Engineer: The target is a bacterial nuclear transport factor 2 family protein: MSDPRFNEVAAVLQEYFDGLCHSDTQRLRRVLHPQAVYACATAEPAVILRMEEYFPIVDQRPSPASRGETVQERILSIEFAGPVTALAKVECAILPRHFTDLLTLIRVDGRWQIIAKVFHYELAP

The starting nanobody, numbered sequentially along its chain, is: EVQLVESGGGLVQTGDSLRLSCAASGSNLTGGIFAWFRQAPGKQRELVARVLASGSTRYADFAKVRFTISRDTAKQTVYLQMSSLRPEDTAVYYCAVYYDFDSYWGQGTQVTVSS

Computed backbone of the complex, before any changes:
């Protein structure tokens, strides 16, 4: 079944992956809502950040692309709750960490944006 | 390897002021989020204050009036100025930074406020 919402969300997720791969906060700002939440409890203490706290960290980090890392990104699922709400499960890597992201998205003013970036990571064996 | 070293703790009297310092080394942490936490005996560790790379700050309710967090980016040092100290401020104070998916912690510095 062809669903234009699926293609629209997938395009947002690709921009998100590109932003992470290049540590490019201009790209990330286009797909992350300004009030989005960043949360990770993989290590203690759990880290919960607003975007103004998250983006400077990305700006200072050497990008996966600059380190020559092979792109390892996958969209595992996109689920919808009505016409303007989605949940995406994706994988990506910033070595040595392999991430599973649970991304909640909303559509506001004709744009899909990530409103919650909640993730877990594992170190490669 | 990131290392954080706190200093400036000690024994003081109610009403005194004290300035804690935390020096960070081992990496460029300019974009990191620095924070002070404290842990009193038998209690859970709690946030006191945090400061962003931008200089923007956030405080726990108990700290808003009496404590000031600041950072010196060139020295990679964060400070906690504590005023009007009370016995309930007695705790081990920990410096922390979040950077690149990890949190790093100092060894802690004891602050004891006597009556």
């Amino acid at each position: 079944m062809s669903d234009p919402r699926f293609n629209e969300v997938a395009a947002v997720l690709q921009e998100y992956f590109d932003g992470l791969c290049h540590s490019d906060t201009q790209r990330l700002r286009r797909v992350l809502h300004p009030q989005a939440v960043y949360a990770c409890a993989t290590a203690e203490p759990a880290v919960i950040l607003r975007m103004e706290e998250y983006f400077p960290i990305v700006d200072q980090r050497p990008s996966p692309a600059s380190r020559g890392e092979t792109v390892q990104e996958r969209i595992l699922s996109i689920e919808f709750a009505g016409p303007v709400t989605a949940l995406a499960k994706v994988e990506c890597a910033i070595l040595p960490r392999h991430f599973t992201d649970l991304l909640t998205l909303i559509r506001v003013d004709g744009r899909w944006q990530i409103i919650a970036k909640v993730f877990h990571y594992e170190l490669a064996p | 390897e990131v290392q954080l070293v706190e200093s400036g703790g000690g024994l003081v009297q109610t009403g005194d002021s004290l300035r804690l310092s935390c020096a960070a080394s081992g990496s460029n942490l300019t974009g990191g989020i620095f924070a002070w936490f404290r842990q009193a005996p038998g209690k859970q560790r709690e946030l006191v204050a945090r400061v962003l790379a931008s200089g923007s700050t956030r405080y726990a309710d108990f700290a808003k009036v009496r404590f000031t967090i600041s950072r010196d980016t060139a020295k990679q040092t964060v400070y906690l100025q504590m005023s009007s100290l009370r016995p309930e401020d007695t705790a081990v104070y920990y410096c922390a930074v979040y950077y690149d998916f990890d949190s790093y912690w100092g060894q802690g510095t004891q602050v004891t406020v006597s009556s």

Analyst: All the structures and binding outcomes here are computed, and none is measured.

Engineer: The first trial changes the binder's isoleucine 33 to threonine, in CDR1. What happens?

Analyst: Ile33 rests against the target's Leu49, Glu53 and Ile57. With threonine, the model rates binding more likely, so this becomes the current lead. Thr33 only grazes Glu53, but binder Asn28 gains a backbone hydrogen bond to target Gln60, and binder Ala53 meets target Pro56. A smaller side chain may let the loops settle differently.

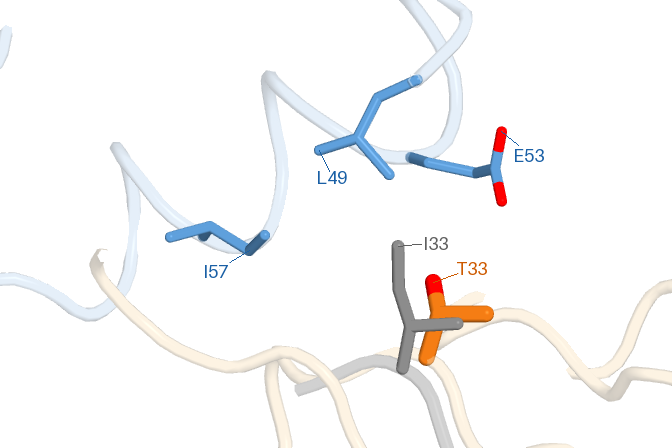
Isoleucine 33 to threonine beside target Leu49, Glu53 and Ile57, with the old side chain gray, the new orange and target residues blue. Each close-up shows one of several predicted models, with close polar atoms joined by dashes; the text counts only contacts that most of the models share.

Engineer: What about tyrosine 98 to arginine together with aspartate 100 to asparagine, in CDR3?

Analyst: Tyr98 hydrogen-bonds to target Tyr38 and lies against Val47, Leu49 and Ile57, while Asp100 forms a salt bridge with target Arg61. The double swap is far less likely to bind, by the model, and has no reliable placement. Putting a charge on a greasy patch or losing the bridge could each be responsible.

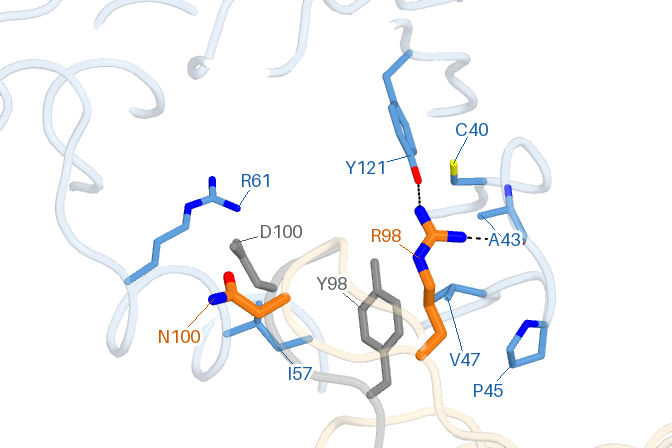
Tyrosine 98 to arginine and aspartate 100 to asparagine, with target residues including Val47, Ile57 and Arg61.

Engineer: And the binder's tyrosine 99 to glutamate?

Analyst: This CDR3 tyrosine leans on target Gln60. Predicted binding becomes far less likely, with no dependable pose. Glutamate probably cannot replace the ring's broad packing surface.

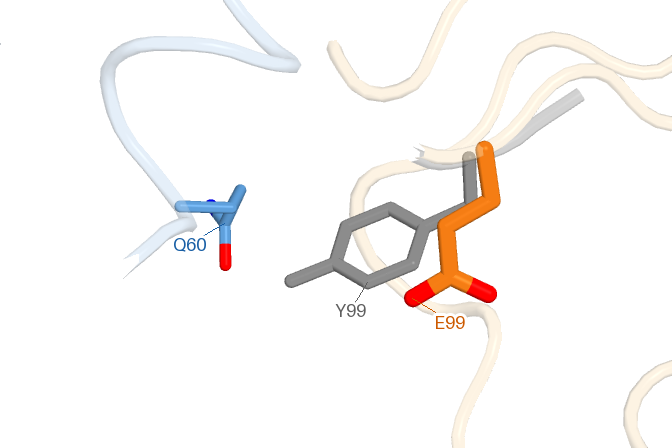
Tyrosine 99 to glutamate near target Gln60.

Engineer: How does alanine 53 to glycine fare, in CDR2?

Analyst: Ala53 touches target Pro56. The model finds the variant less likely to bind than the current lead. Glycine hardly reaches the proline, and the backbone bonds from binder Asn28 and Gly31 to target Gln60 disappear. The methyl group may help seat both loops.

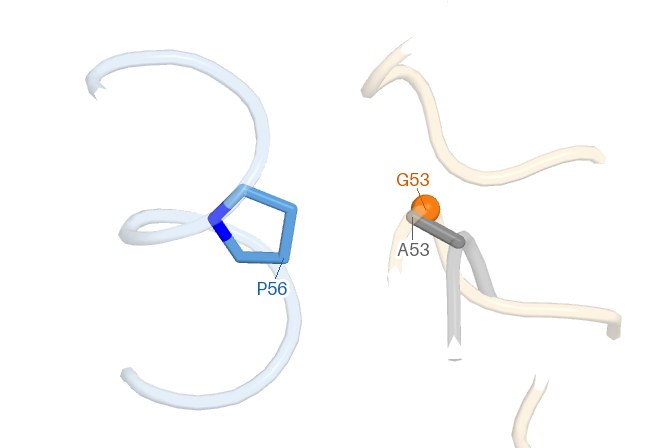
Alanine 53 to glycine beside target Pro56.

Engineer: What does arginine 58 to tyrosine do in the same loop?

Analyst: Arg58 makes a salt bridge with target Glu52. Binding is less likely after the swap, by the model. Tyrosine hydrogen-bonds to the target's Glu52 and Arg50 and packs against the latter, but this apparently fails to make up for the lost charge pair.

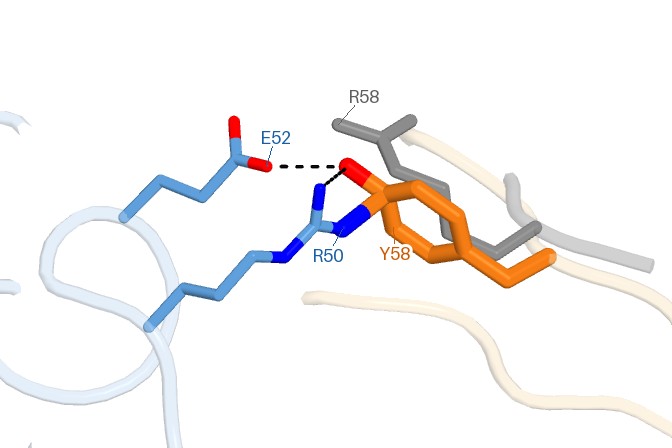
Arginine 58 to tyrosine with target Arg50 and Glu52.

Engineer: And the binder's own arginine 50 to alanine?

Analyst: That CDR2 arginine pairs with target Glu53. Without it, the design is predicted to be far less likely to bind and has no convincing placement. The salt bridge plausibly anchors this pose.

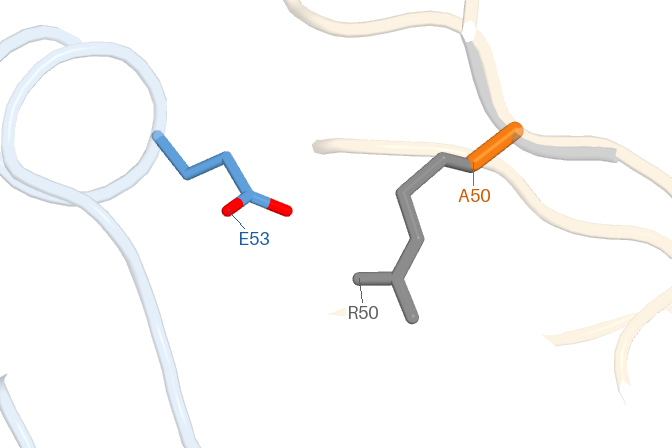
Arginine 50 to alanine near target Glu53, with the variant laid onto the earlier design's pose.

Engineer: What about tyrosine 98 to alanine, by itself?

Analyst: The tyrosine still contacts the target's Tyr38, Val47, Leu49 and Ile57. By the model, this version is less likely to bind. Alanine just brushes Val47, so it may be too small to engage the patch.

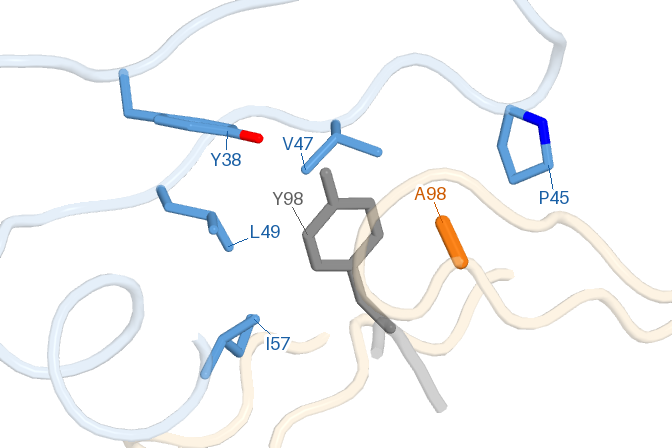
Tyrosine 98 to alanine among target Tyr38, Pro45, Val47, Leu49 and Ile57.

Engineer: And tyrosine 98 to asparagine?

Analyst: The same ring contacts and hydrogen bond to target Tyr38 are at stake. This design is more likely to bind, by the model, and becomes the current lead. Asn98 packs only against target Leu49, so the contacts don't explain the gain. Perhaps a medium-sized, neutral side chain fits more easily than tyrosine while reaching farther than alanine.

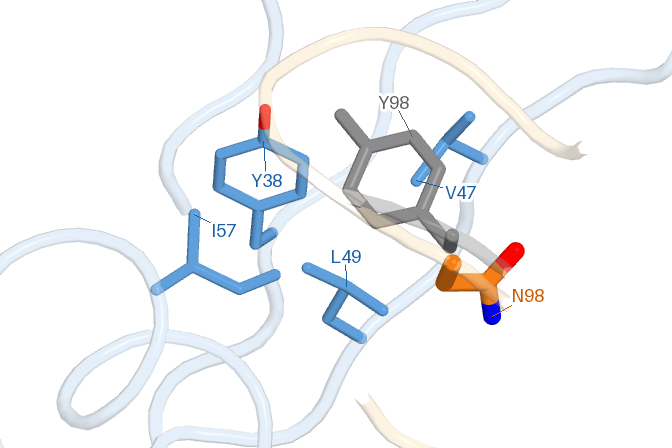
Tyrosine 98 to asparagine among target Tyr38, Val47, Leu49 and Ile57.

Engineer: Back in CDR1, how about threonine 33 to serine?

Analyst: In the current lead, Thr33 sits against target Glu53. Serine makes binding less likely in the prediction. The binder shifts, and Ser33 hydrogen-bonds to the backbone of target Ala46, while CDR2 loses its contacts with target Glu52 and Pro56. Threonine's methyl group may help hold the earlier arrangement.

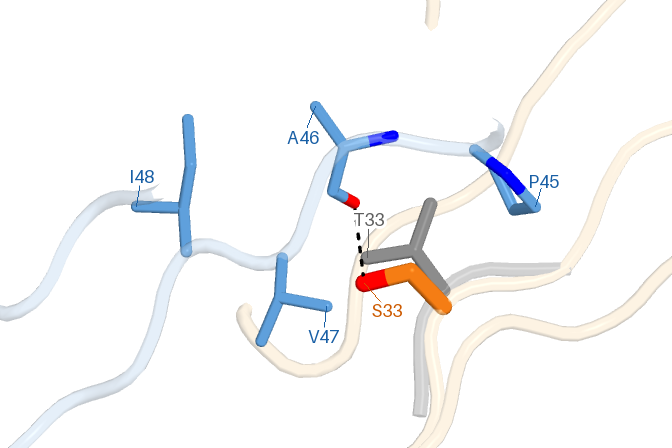
Threonine 33 to serine near target Pro45, Ala46, Val47 and Ile48, with the old binder laid onto the new pose.

Engineer: What happens with aspartate 100 to serine?

Analyst: Asp100 supplies the salt bridge to target Arg61. The model judges this variant far less likely to bind and cannot place it with confidence. Both trials that remove this charge fare badly, which suggests that a neutral polar group is no substitute.

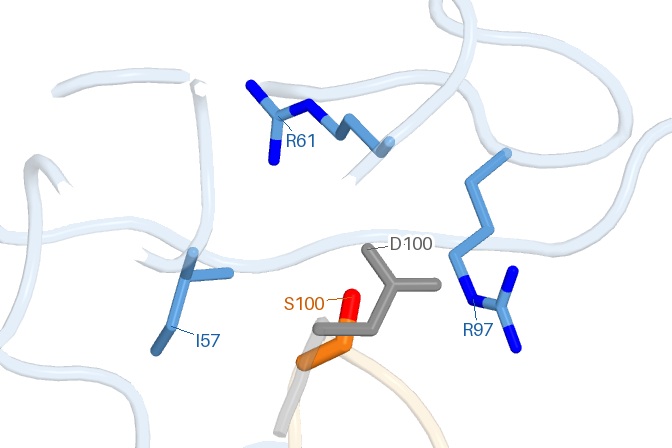
Aspartate 100 to serine with target Ile57, Arg61 and Arg97.

Engineer: And threonine 33 to valine?

Analyst: Thr33 again starts out against target Glu53. With valine, the design is less likely to bind, by the model. The pose moves, Val33 meets target Pro45 and Val47, and CDR2 loses the same contacts as with serine. Since threonine beats isoleucine, serine and valine, this position seems to favor a small branched shape and a hydroxyl together.

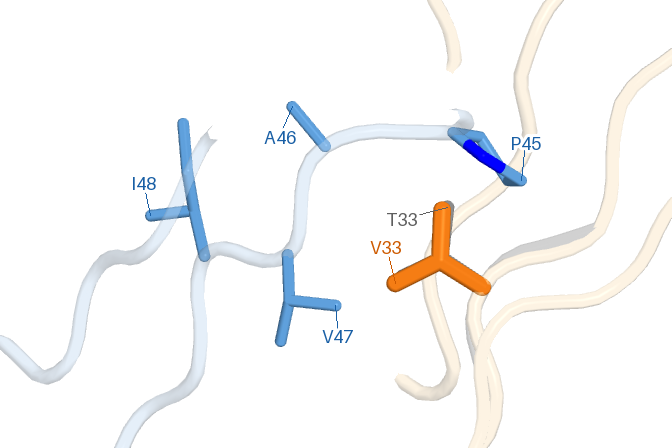
Threonine 33 to valine near target Pro45, Ala46, Val47 and Ile48, with the old binder laid onto the new pose.

Engineer: What about leucine 29 to isoleucine, also in CDR1?

Analyst: Leu29 makes only glancing contact with target Gln60. The model makes binding far less likely after this swap. Ile29 has no lasting target contact, but so small a loss hardly explains the result. Branching nearer the backbone might disturb the loop's shape.

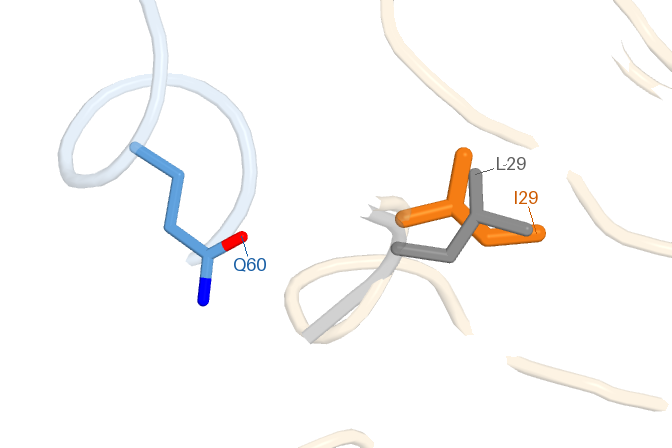
Leucine 29 to isoleucine near target Gln60.

Engineer: Next door, what does asparagine 28 to isoleucine do?

Analyst: Asn28 hydrogen-bonds to target Gln60 through both backbone and side chain. The variant comes out far less likely to bind, by the model. Ile28 keeps no consistent hold on the target, and the binder slides toward target Pro45, away from Glu52 and Pro56. Losing the amide probably releases a polar tether.

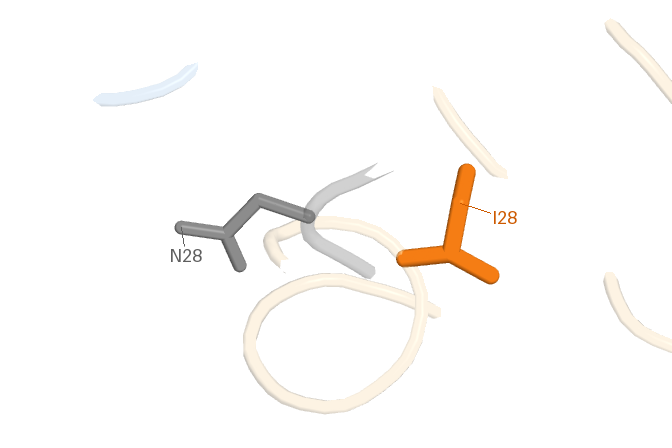
Asparagine 28 to isoleucine, with the old binder laid onto the new pose and no target residue close enough to draw.

Engineer: How about glycine 31 to tryptophan in CDR1, together with leucine 52 to threonine in CDR2?

Analyst: Gly31 makes a backbone hydrogen bond to target Gln60, and Leu52 rests on target Glu52 and Glu53. The model finds the pair far more likely to bind, and both swaps enter the current lead. In a shifted pose, Trp31 covers Glu53, Pro56 and Ile57 on the target's helix, while Thr52 touches target Leu49 and hydrogen-bonds to Glu53. Binder Phe37 now meets target Glu44 and Pro45, though binder Arg58 loses its salt bridge. The broad ring and smaller polar residue may complement each other, but neither can be credited alone.

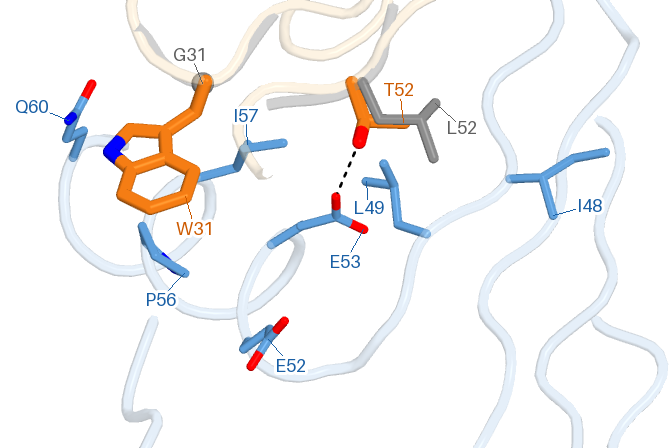
Glycine 31 to tryptophan and leucine 52 to threonine near target Leu49, Glu53, Pro56 and Ile57, with the old binder laid onto the new pose.

Engineer: What about asparagine 28 to aspartate?

Analyst: Asn28 now only skims target Gln60. By the model, the variant is about as likely to bind, so the current lead stays. Asp28 is equally peripheral, which may be why the added charge matters little.

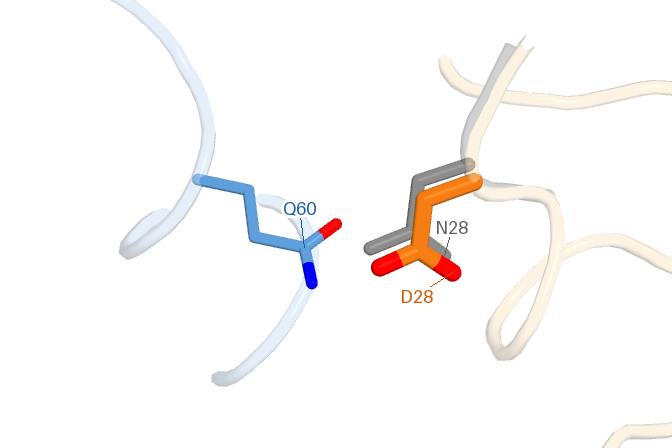
Asparagine 28 to aspartate near target Gln60.

Engineer: And the binder's valine 97 to tryptophan, in CDR3?

Analyst: Val97 lightly touches target Pro45. Predicted binding is far less likely with tryptophan. The new ring also scarcely touches Pro45, so the contacts offer no explanation. Its bulk may crowd the binder's own loops.

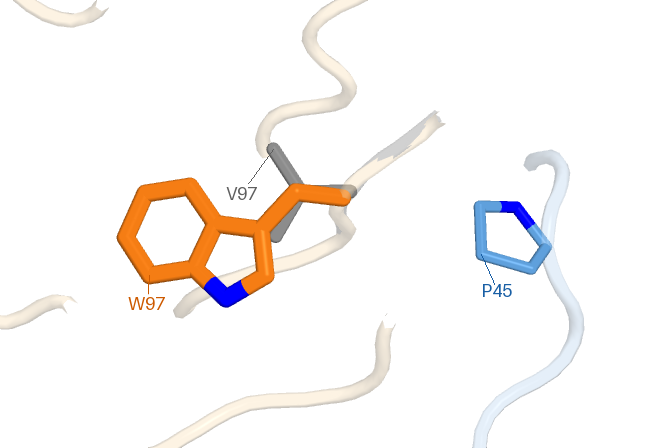
Valine 97 to tryptophan near target Pro45.

Engineer: Which design is best overall?

Analyst: The one carrying Trp31, Thr33, Thr52 and Asn98. It has a confidently predicted interface and is far more likely to bind than the start, by the model. Its sequence is: EVQLVESGGGLVQTGDSLRLSCAASGSNLTWGTFAWFRQAPGKQRELVARVTASGSTRYADFAKVRFTISRDTAKQTVYLQMSSLRPEDTAVYYCAVNYDFDSYWGQGTQVTVSS

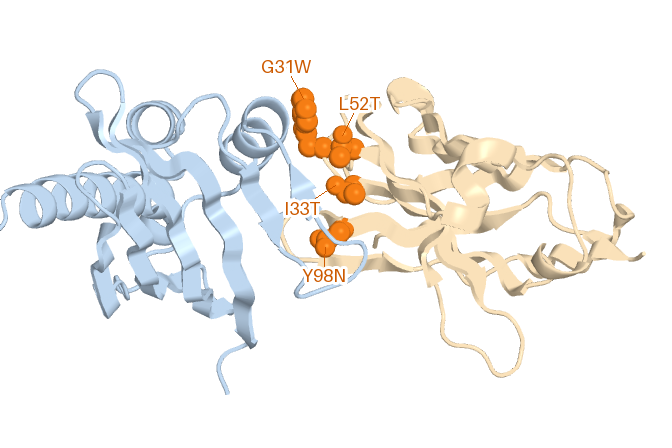
The whole final complex, with the target pale blue, the binder pale orange and side chains that differ from the start as orange spheres.

Engineer: What does this target want from a binder?

Analyst: The predictions favor aromatic packing supported by charge pairs. On the target's helix, binder Trp31 and Tyr99 cover Ile57 and its surroundings, while the small hydroxyl residues Thr52 and Ser54 hydrogen-bond to Glu53. Binder Phe101 lies against the target's Arg97, Phe99, Phe119 and Tyr121. Acidic Asp100 and Asp102 pair with target Arg61 and Arg97, respectively. The target's Glu44 and Pro45 loop meets the binder's framework Phe37, with Arg45 and Trp105 at the glutamate and Asn98 at the proline. Several of these contacts are never tested by a swap.

Within the binder, the predictions also favor threonine at 33, asparagine at 98 and leucine at 29. Asn28, Arg50, Ala53 and Arg58 look worth keeping, though that evidence comes from before the pose shifts with Trp31 and Thr52. The model argues against neutralizing Asp100, putting glutamate at 99, shrinking 98 to alanine or forcing a bulky ring into 97.